A single tryptophan lies among the helices and charged loops that form this binding site on ribonuclease VapC24 from Mycobacterium tuberculosis. The binder is a nanobody. Its structures, and each verdict on whether a mutation strengthens, weakens or preserves binding, come from computation rather than experiment.

Target: MLSIDTNILLYAQNRDCPEHDAAAAFLVECAGRADVAVCELVLMELYQLLRNPTVVTRPLEGPEAAEVCQTFRRNRRWALLENAPVMNEVWVLAATPRIARRRLFDARLALTLRHHGVDEFATRNINGFTDFGFSRVWDPITSDG

Starting nanobody: QVQLQESGGGLVQAGGSLRLSCAASGSGPITPASGWYRQAPGKEREFVAAIDLGGKGKYRDSVKGRFTISRDNAKNTVYLQMNSLKPEDTAVYYCAALIYVGRISGLYWGQGTQVTVSS

Backbone model:
């Protein structure tokens, strides 16, 4: 089962970035697959980023950002994943000396995805996700040319 | 409202060719990516081809060299040229696209067009 990170969804929505064309094509390639799952943690982050003027040059209003997230949720081909009981493992990781602050949020997402049986993960942040037992972590945006 | 409409399906003999079209209707939609899926009776819907705004195509392995996806941005239309058709290509072919209406994107599907390849 494949899942898609927030950064890919953000680029597919953000026409002002150079990554947009590749992200949009990747989403169409996934659109009809029955083995794709999207986590609600990813959609909540997407909502916040779409409204953030330091992330996007033309931030959306709340109703617009909510509707973008709902369009992914309405794709009946894709599974929607909720939270999972992984926080004990997250807090064990949190005690690692000099752990980056962002690492806990990435760990929660990765462990939630693994709990639901996700084994392939598309992300711009390959290094952030390689240690969670996915069979494949890759960046679908990288140039093939 | 935005709708995708497929055309060009039909009955063809094995070894023949068909060209499918998918047009986005409505005022001012933007389609940065479009693609084709197919579904045979009793089978799962499967990816066939996709194309980005710049014209770069990706294909399912079983159709590479036989099928070509292309687009006409002025007409907001995507084409699937299907050559050397086989009975195994028999399916309903669906257009899918990422479409912007205003500032909101979404994934949209067409109604499907039947392709039947006789032996």
């Amino acid at each position: 089962m494949l899942s898609i990170d927030t950064n890919i969804l953000l680029y597919a929505q953000n026409r002002d970035c150079p990554e947009h064309d590749a992200a949009a094509a990747f989403l169409v390639e996934c659109a009809g697959r029955a083995d794709v799952a999207v986590c609600e943690l990813v959609l909540m982050e997407l909502y916040q980023l779409l409204r953030n003027p330091t992330v996007v040059t033309r931030p959306l209003e709340g109703p617009e950002a909510a509707e973008v997230c709902q369009t992914f949720r309405r794709n009946r081909r894709w599974a929607l994943l909720e939270n999972a009981p992984v926080m004990n493992e997250v807090w064990v990781l949190a005690a690692t000396p000099r752990i980056a602050r962002r690492r806990l949020f990435d760990a929660r997402l990765a462990l939630t995805l693994r709990h639901h049986g996700v084994d392939e993960f598309a992300t711009r942040n390959i290094n952030g996700f390689t240690d969670f037992g996915f069979s494949r972590v890759w960046d679908p945006i990288t140039s093939d040319g | 409202q935005v709708q995708l409409q497929e055309s060009g399906g039909g009955l063809v003999q094995a070894g023949g060719s068909l060209r499918l079209s998918c047009a986005a209707s409505g005022s001012g939609p933007i389609t940065p990516a479009s693609g084709w899926y197919r579904q045979a009776p009793g089978k799962e819907r499967e990816f066939v081809a996709a194309i980005d705004l710049g014209g770069k195509g990706k294909y399912r392995d079983s159709v590479k060299g036989r099928f070509t996806i292309s687009r006409d941005n002025a007409k907001n239309t995507v084409y699937l040229q299907m050559n050397s058709l086989k009975p195994e290509d028999t399916a309903v072919y669906y257009c899918a696209a990422l479409i912007y209406v205003g500032r909101i994107s979404g994934l949209y599907w067409g109604q499907g067009t039947q392709v039947t390849v006789s032996s």

Numbering runs sequentially along each chain, without an antibody scheme. Mutations and bare position numbers refer to the nanobody, while residues in three-letter code are the target's unless marked otherwise. Each mutant is compared with its parent, the best design so far.

## Mutant 1: K58H, I104W

The nanobody's CDR2 lysine forms a salt bridge with target Glu29, and its CDR3 isoleucine rests against Glu64, Glu67 and Val68. Replacing both is expected to hurt badly. No reliable pose emerges, so lost charge and excess bulk are only possible explanations.

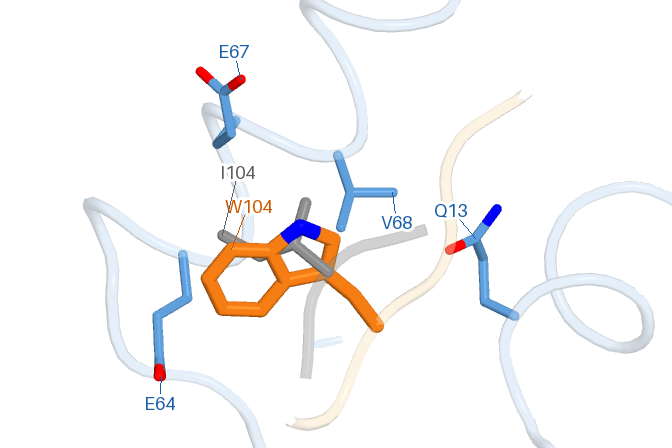
I104W beside target Glu64, Glu67 and Val68, with the old side chain gray, the new one orange and target residues blue. Dashes in these pictures mark polar contacts in a single prediction; the text counts only contacts that most of the models share.

## Mutant 2: D52I, K56Y, K58R, Y100L

Position 52 grazes Asp21 and Ala25, 56 grazes Asp144, and 58 pairs with Glu29. The tyrosine hydrogen-bonds to the Ala12 and Gln13 backbone and touches Arg15 and His20. This mutant is inferior by the score. Arginine preserves the salt bridge, but leucine loses the tyrosine's hydrogen bonds, one plausible cost.

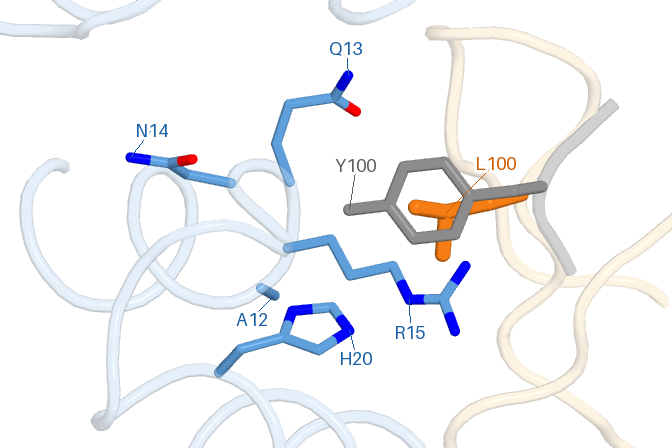
Y100L with target Ala12, Gln13, Arg15 and His20.

## Mutant 3: R103Y

This CDR3 arginine bonds to the backbone of target Arg58 and Pro59, leans on Leu60 and pairs with Glu64. The swap is expected to be neutral. Tyrosine keeps Leu60 and finds hydrogen bonds to Arg58 and Gln13, perhaps offsetting the lost salt bridge.

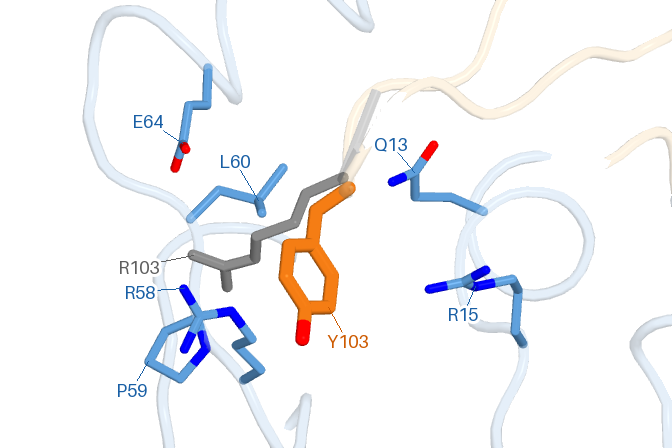
R103Y with target Arg58, Leu60 and Glu64.

## Mutant 4: S105I

The serine hydrogen-bonds to Gln13 and, through its backbone, also to Thr71. Mutant and parent come out about level. Isoleucine keeps the backbone bond to Gln13 and lies against that residue, apparently an even trade of polar contacts for packing.

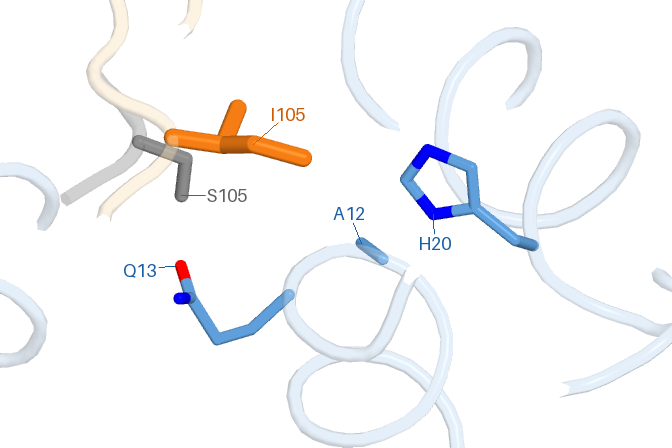
S105I with target Ala12, Gln13 and His20.

## Mutant 5: L53R, Y100E, S105I, G106R

Positions 53 and 106 only brush Asp21 and Thr71, respectively. The tyrosine spans Ala12, Gln13, Arg15 and His20, and the serine bonds to Gln13 and Thr71. The combination is far superior by the score and becomes the parent.

New salt bridges join 53 to Asp21, 100 to Arg15 and 106 to Glu67. Since S105I alone is neutral, charge complementarity is the likely explanation, though no single mutation can take the credit.

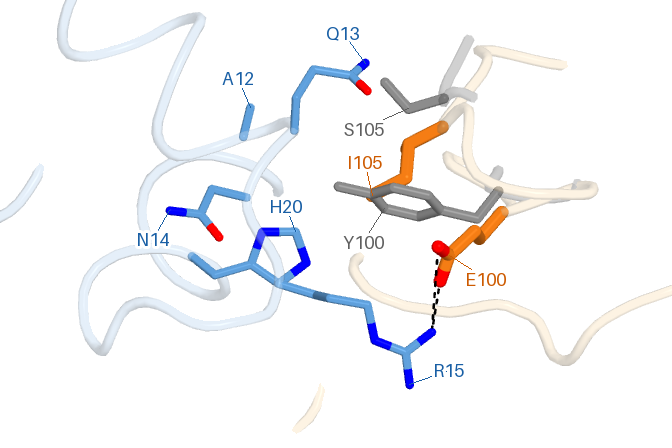
Y100E and S105I with target Gln13, Arg15 and His20.

## Mutant 6: S34L, D52L, R103K, I105S

In the parent, 34 skims Val28, 52 touches Asp21, 103 reaches from the Arg58 loop to Glu64, and 105 sits on Gln13. Little change in binding is expected. Leucine at 52 adds Ala22 and Ala25, while lysine keeps Glu64 but releases the loop backbone, so gains and losses may cancel.

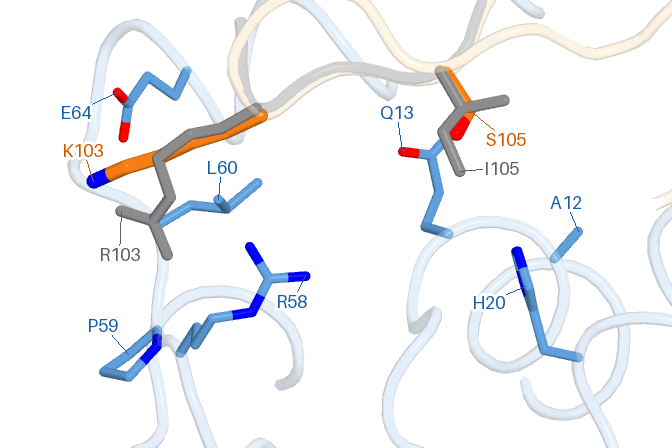
R103K and I105S with target Gln13, Leu60 and Glu64.

## Mutant 7: I104V

The isoleucine lies on the target helix bearing Glu64, Glu67 and Val68. Shortening it leaves the score essentially unchanged. Valine reaches the same residues, suggesting the extra carbon is dispensable.

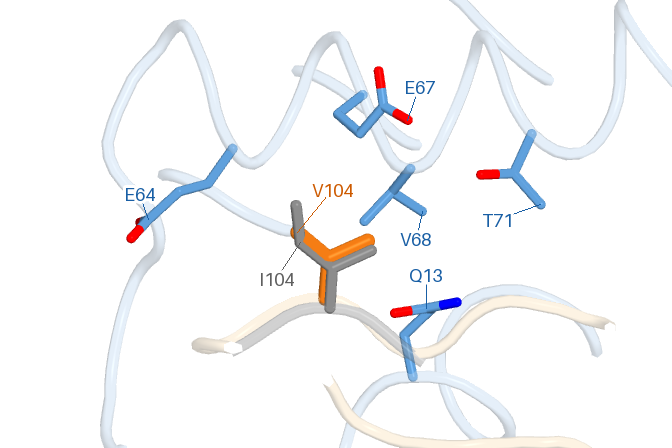
I104V with target Glu64, Glu67 and Val68.

## Mutant 8: G54N, K56N

In CDR2, the glycine scarcely reaches Asp21, while the lysine in this parent pairs with Asp144. The mutations are expected neither to help nor to hurt. A hydrogen bond from 54 to Asp21 may compensate for 56 losing its partner.

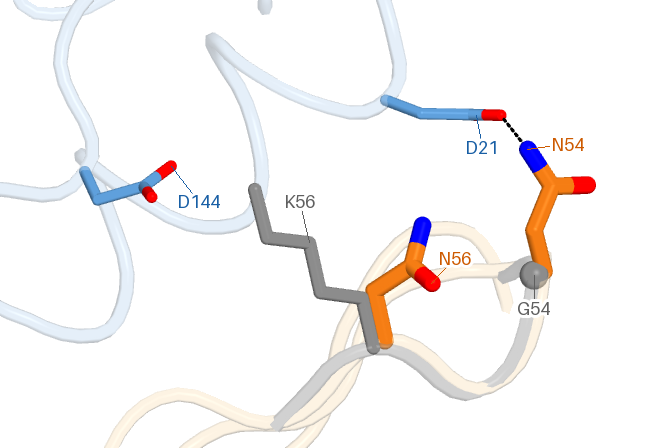
G54N and K56N with target Asp21 and Asp144.

## Mutant 9: R103V, I105W

The arginine holds the Arg58 loop and Glu64, and the isoleucine covers Gln13. By the score, this is roughly a tie. Valine still touches Leu60 and Glu64, and tryptophan extends to Leu27 and Phe72, possibly repaying the lost salt bridge with hydrophobic contact.

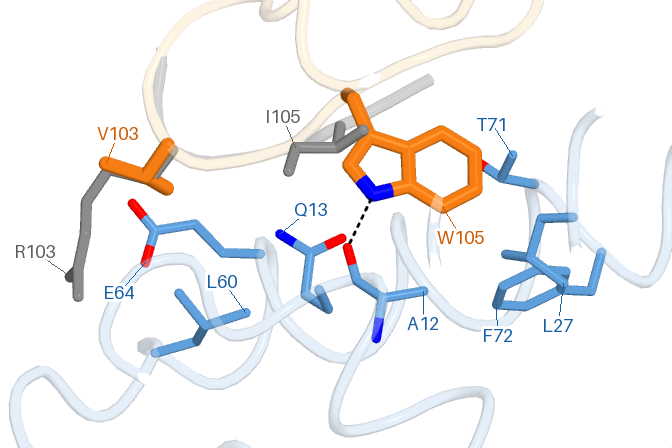
R103V and I105W with target Leu27, Leu60, Glu64 and Phe72.

## Mutant 10: A33V, E100V, I105L, L107N

The CDR1 alanine fits against Ala24 and Ala25, the glutamate pairs with Arg15, and 105 and 107 touch Gln13 and Ala31, respectively. The mutant is far inferior by the score. It cannot be placed with confidence, leaving crowding at 33, lost charge at 100 and polarity at 107 as conjectures.

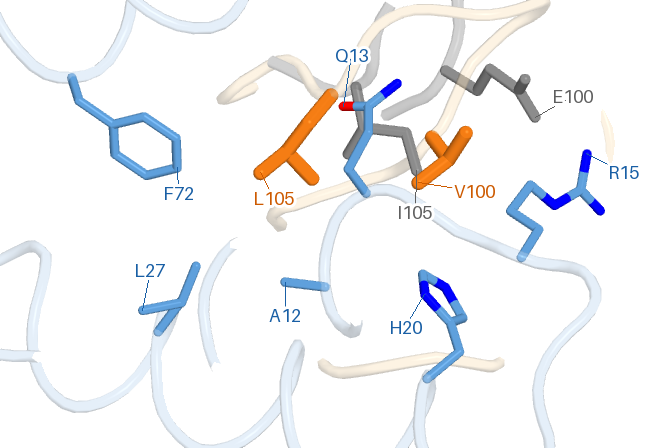
I105L and E100V with target Gln13, Arg15 and Leu27.

## Mutant 11: G54R, K58H, E100W, R103I

Position 54 brushes Asp21, while 58, 100 and 103 form salt bridges with Glu29, Arg15 and Glu64, in that order. Together the mutations are expected to hurt. The new arginine pairs with Asp21, but those existing bridges vanish. Because 103 tolerates uncharged residues elsewhere, the losses at 58 and 100 are likelier causes.

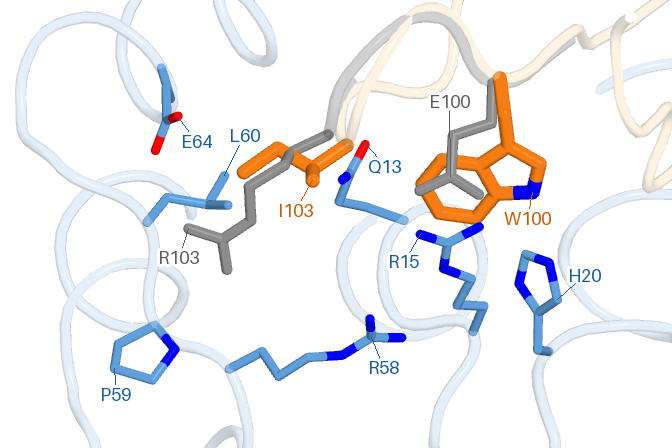
R103I and E100W with target Arg15, Leu60 and Glu64.

## Mutant 12: L107F

This leucine, late in CDR3, contacts Ala31. Phenylalanine is inferior by the score here. Its ring adds Leu27, Phe72 and Trp78, seemingly suitable hydrophobic partners, so the local contacts do not explain the result.

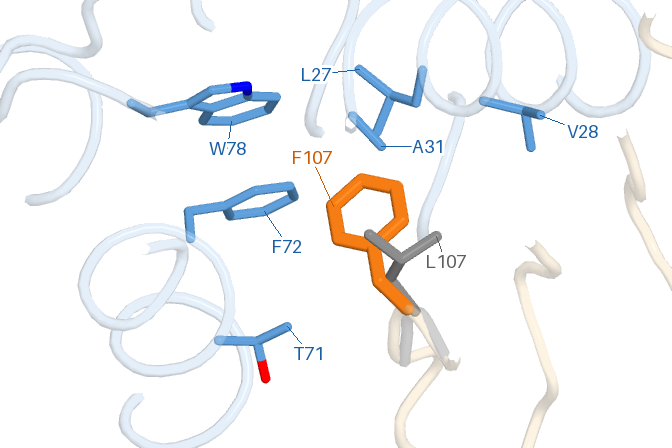
L107F with target Leu27, Ala31, Phe72 and Trp78.

## Mutant 13: R53N, G54K, R103M, L107Y

The arginines at 53 and 103 pair with Asp21 and Glu64, the glycine grazes Asp21, and the leucine meets Ala31. This set is expected to hurt binding. Both salt bridges disappear, and the new lysine fails to take over at Asp21. That may outweigh the tyrosine's added contacts with Leu27 and Phe72, although no mutation is isolated.

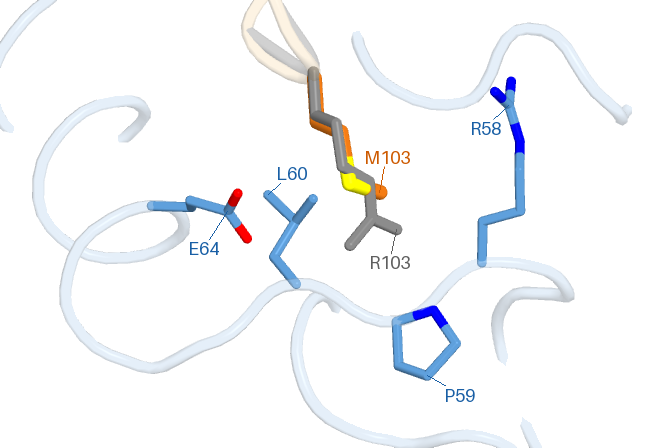
R103M with target Arg58, Leu60 and Glu64.

## Mutant 14: R103E

The charge is reversed on the arginine that grips Glu64 and the Arg58 loop. The result is slightly inferior by the score. Glutamate remains beside Glu64, presumably unfavorably, but a new salt bridge to Arg15 may soften the penalty.

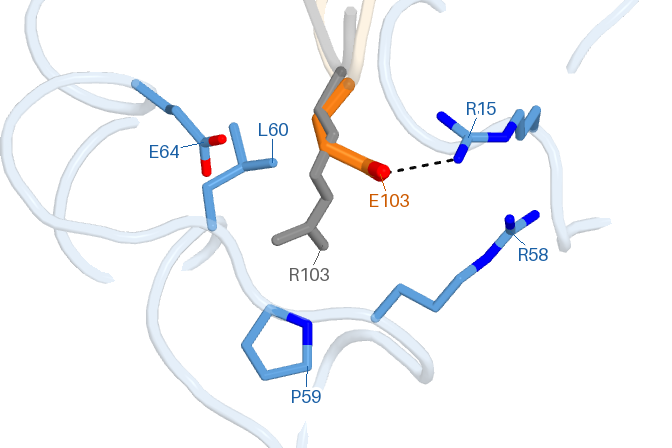
R103E with target Arg15, Arg58 and Glu64.

## Mutant 15: I104S

Serine replaces the isoleucine lying across Glu64, Glu67 and Val68. The substitution is expected to hurt. Serine hardly reaches the target, and CDR1 loses some packing too. Given that valine is tolerated, this helix probably needs a modest hydrophobic side chain against it.

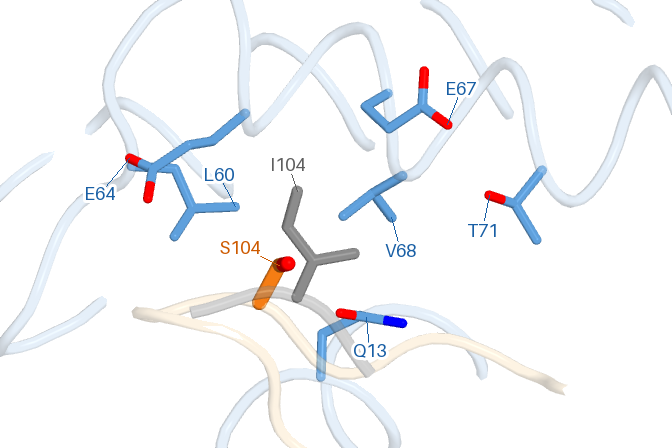
I104S with target Glu64, Glu67 and Val68.

## Mutant 16: P29F

This CDR1 proline makes no persistent contact with the target. The mutant is superior by the score and is carried forward. Phenylalanine finds no stable partner either, though the nanobody's neighboring Ile30 now touches Arg15. Removing proline may let the loop settle differently, but direct contacts offer no explanation.

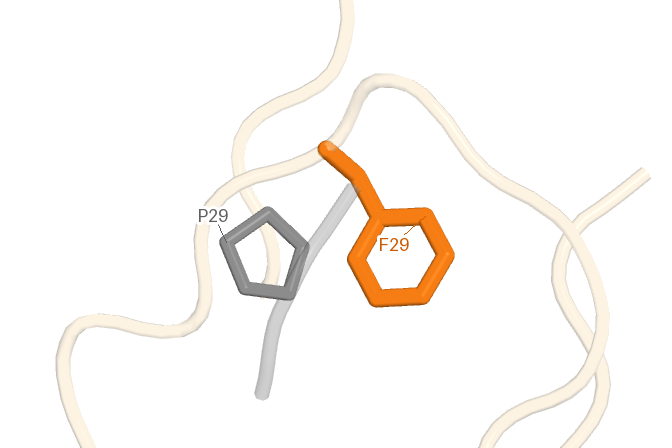
P29F, with the old binder overlaid on the new pose and no target residue near enough to draw.

## Mutant 17: G102R, L107F

The glycine has no consistent target partner, and the leucine rests on Ala31. The pair is expected to help, and both mutations join the parent.

Arginine makes no lasting contact, while phenylalanine nestles among Leu27, Ala31, Thr71, Phe72, Asn75 and Trp78. Fuller burial of the ring may contribute, but L107F alone is inferior in the earlier parent. Any benefit from it may therefore depend on G102R or P29F.

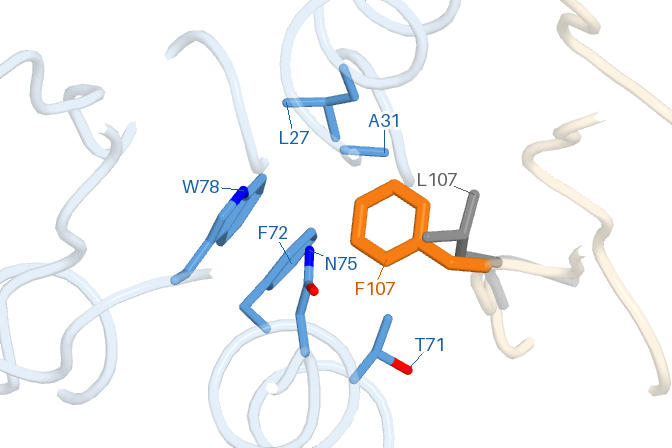
L107F with target Leu27, Ala31, Thr71, Phe72, Asn75 and Trp78.

## Mutant 18: R106K

The arginine forms a salt bridge with Glu67. Lysine scores about the same, and the parent stands. The bridge survives, suggesting that either positive side chain serves.

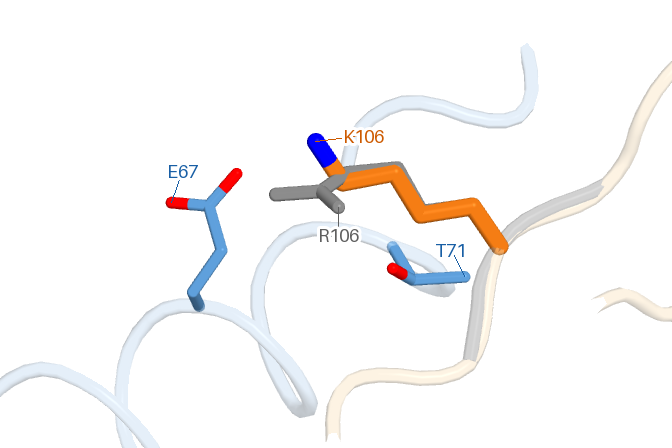
R106K with target Glu67 and Thr71.

## The resulting design

The best design is mutant 17, far superior to the start by the score and with a confidently predicted interface. It carries P29F, L53R, Y100E, G102R, S105I, G106R and L107F.

Final nanobody: QVQLQESGGGLVQAGGSLRLSCAASGSGFITPASGWYRQAPGKEREFVAAIDRGGKGKYRDSVKGRFTISRDNAKNTVYLQMNSLKPEDTAVYYCAALIEVRRIIRFYWGQGTQVTVSS

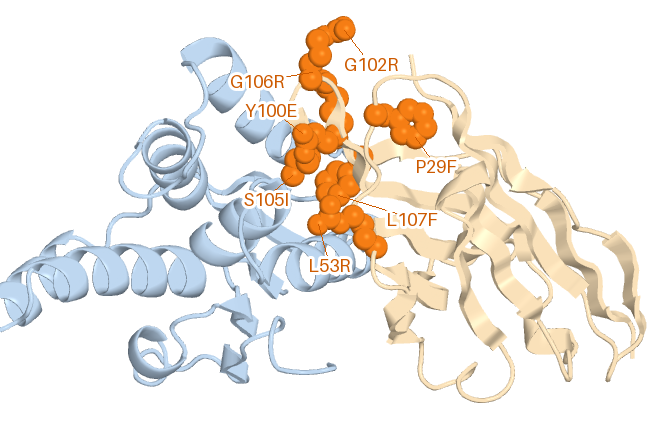
The final complex, with the target pale blue, the binder pale orange and side chains that differ from the start as orange spheres.

## What the target wants

The predictions favor complementary charges around a hydrophobic center: positive side chains at nanobody positions 53, 58 and 106 facing target Asp21, Glu29 and Glu67, and glutamate at 100 facing Arg15. Support for these pairings comes mostly from combined mutations. Between them, alanine at 33 fits against Ala24, Ala25 and Val28, and isoleucine or valine at 104 covers Val68. The nanobody's framework Tyr37 and Trp109, never varied, engage the target around Ala31 and Gly32.

Positions 103 and 105 accept varied side chains. Phenylalanine at 29 is favored without steady target contact, whereas phenylalanine at 107 is favored only in the company of P29F and G102R. The predictions argue against serine at 104 and, mildly, glutamate at 103, and cast suspicion on tryptophan at 104 and asparagine at 107. They also disfavor giving up several salt bridges at once.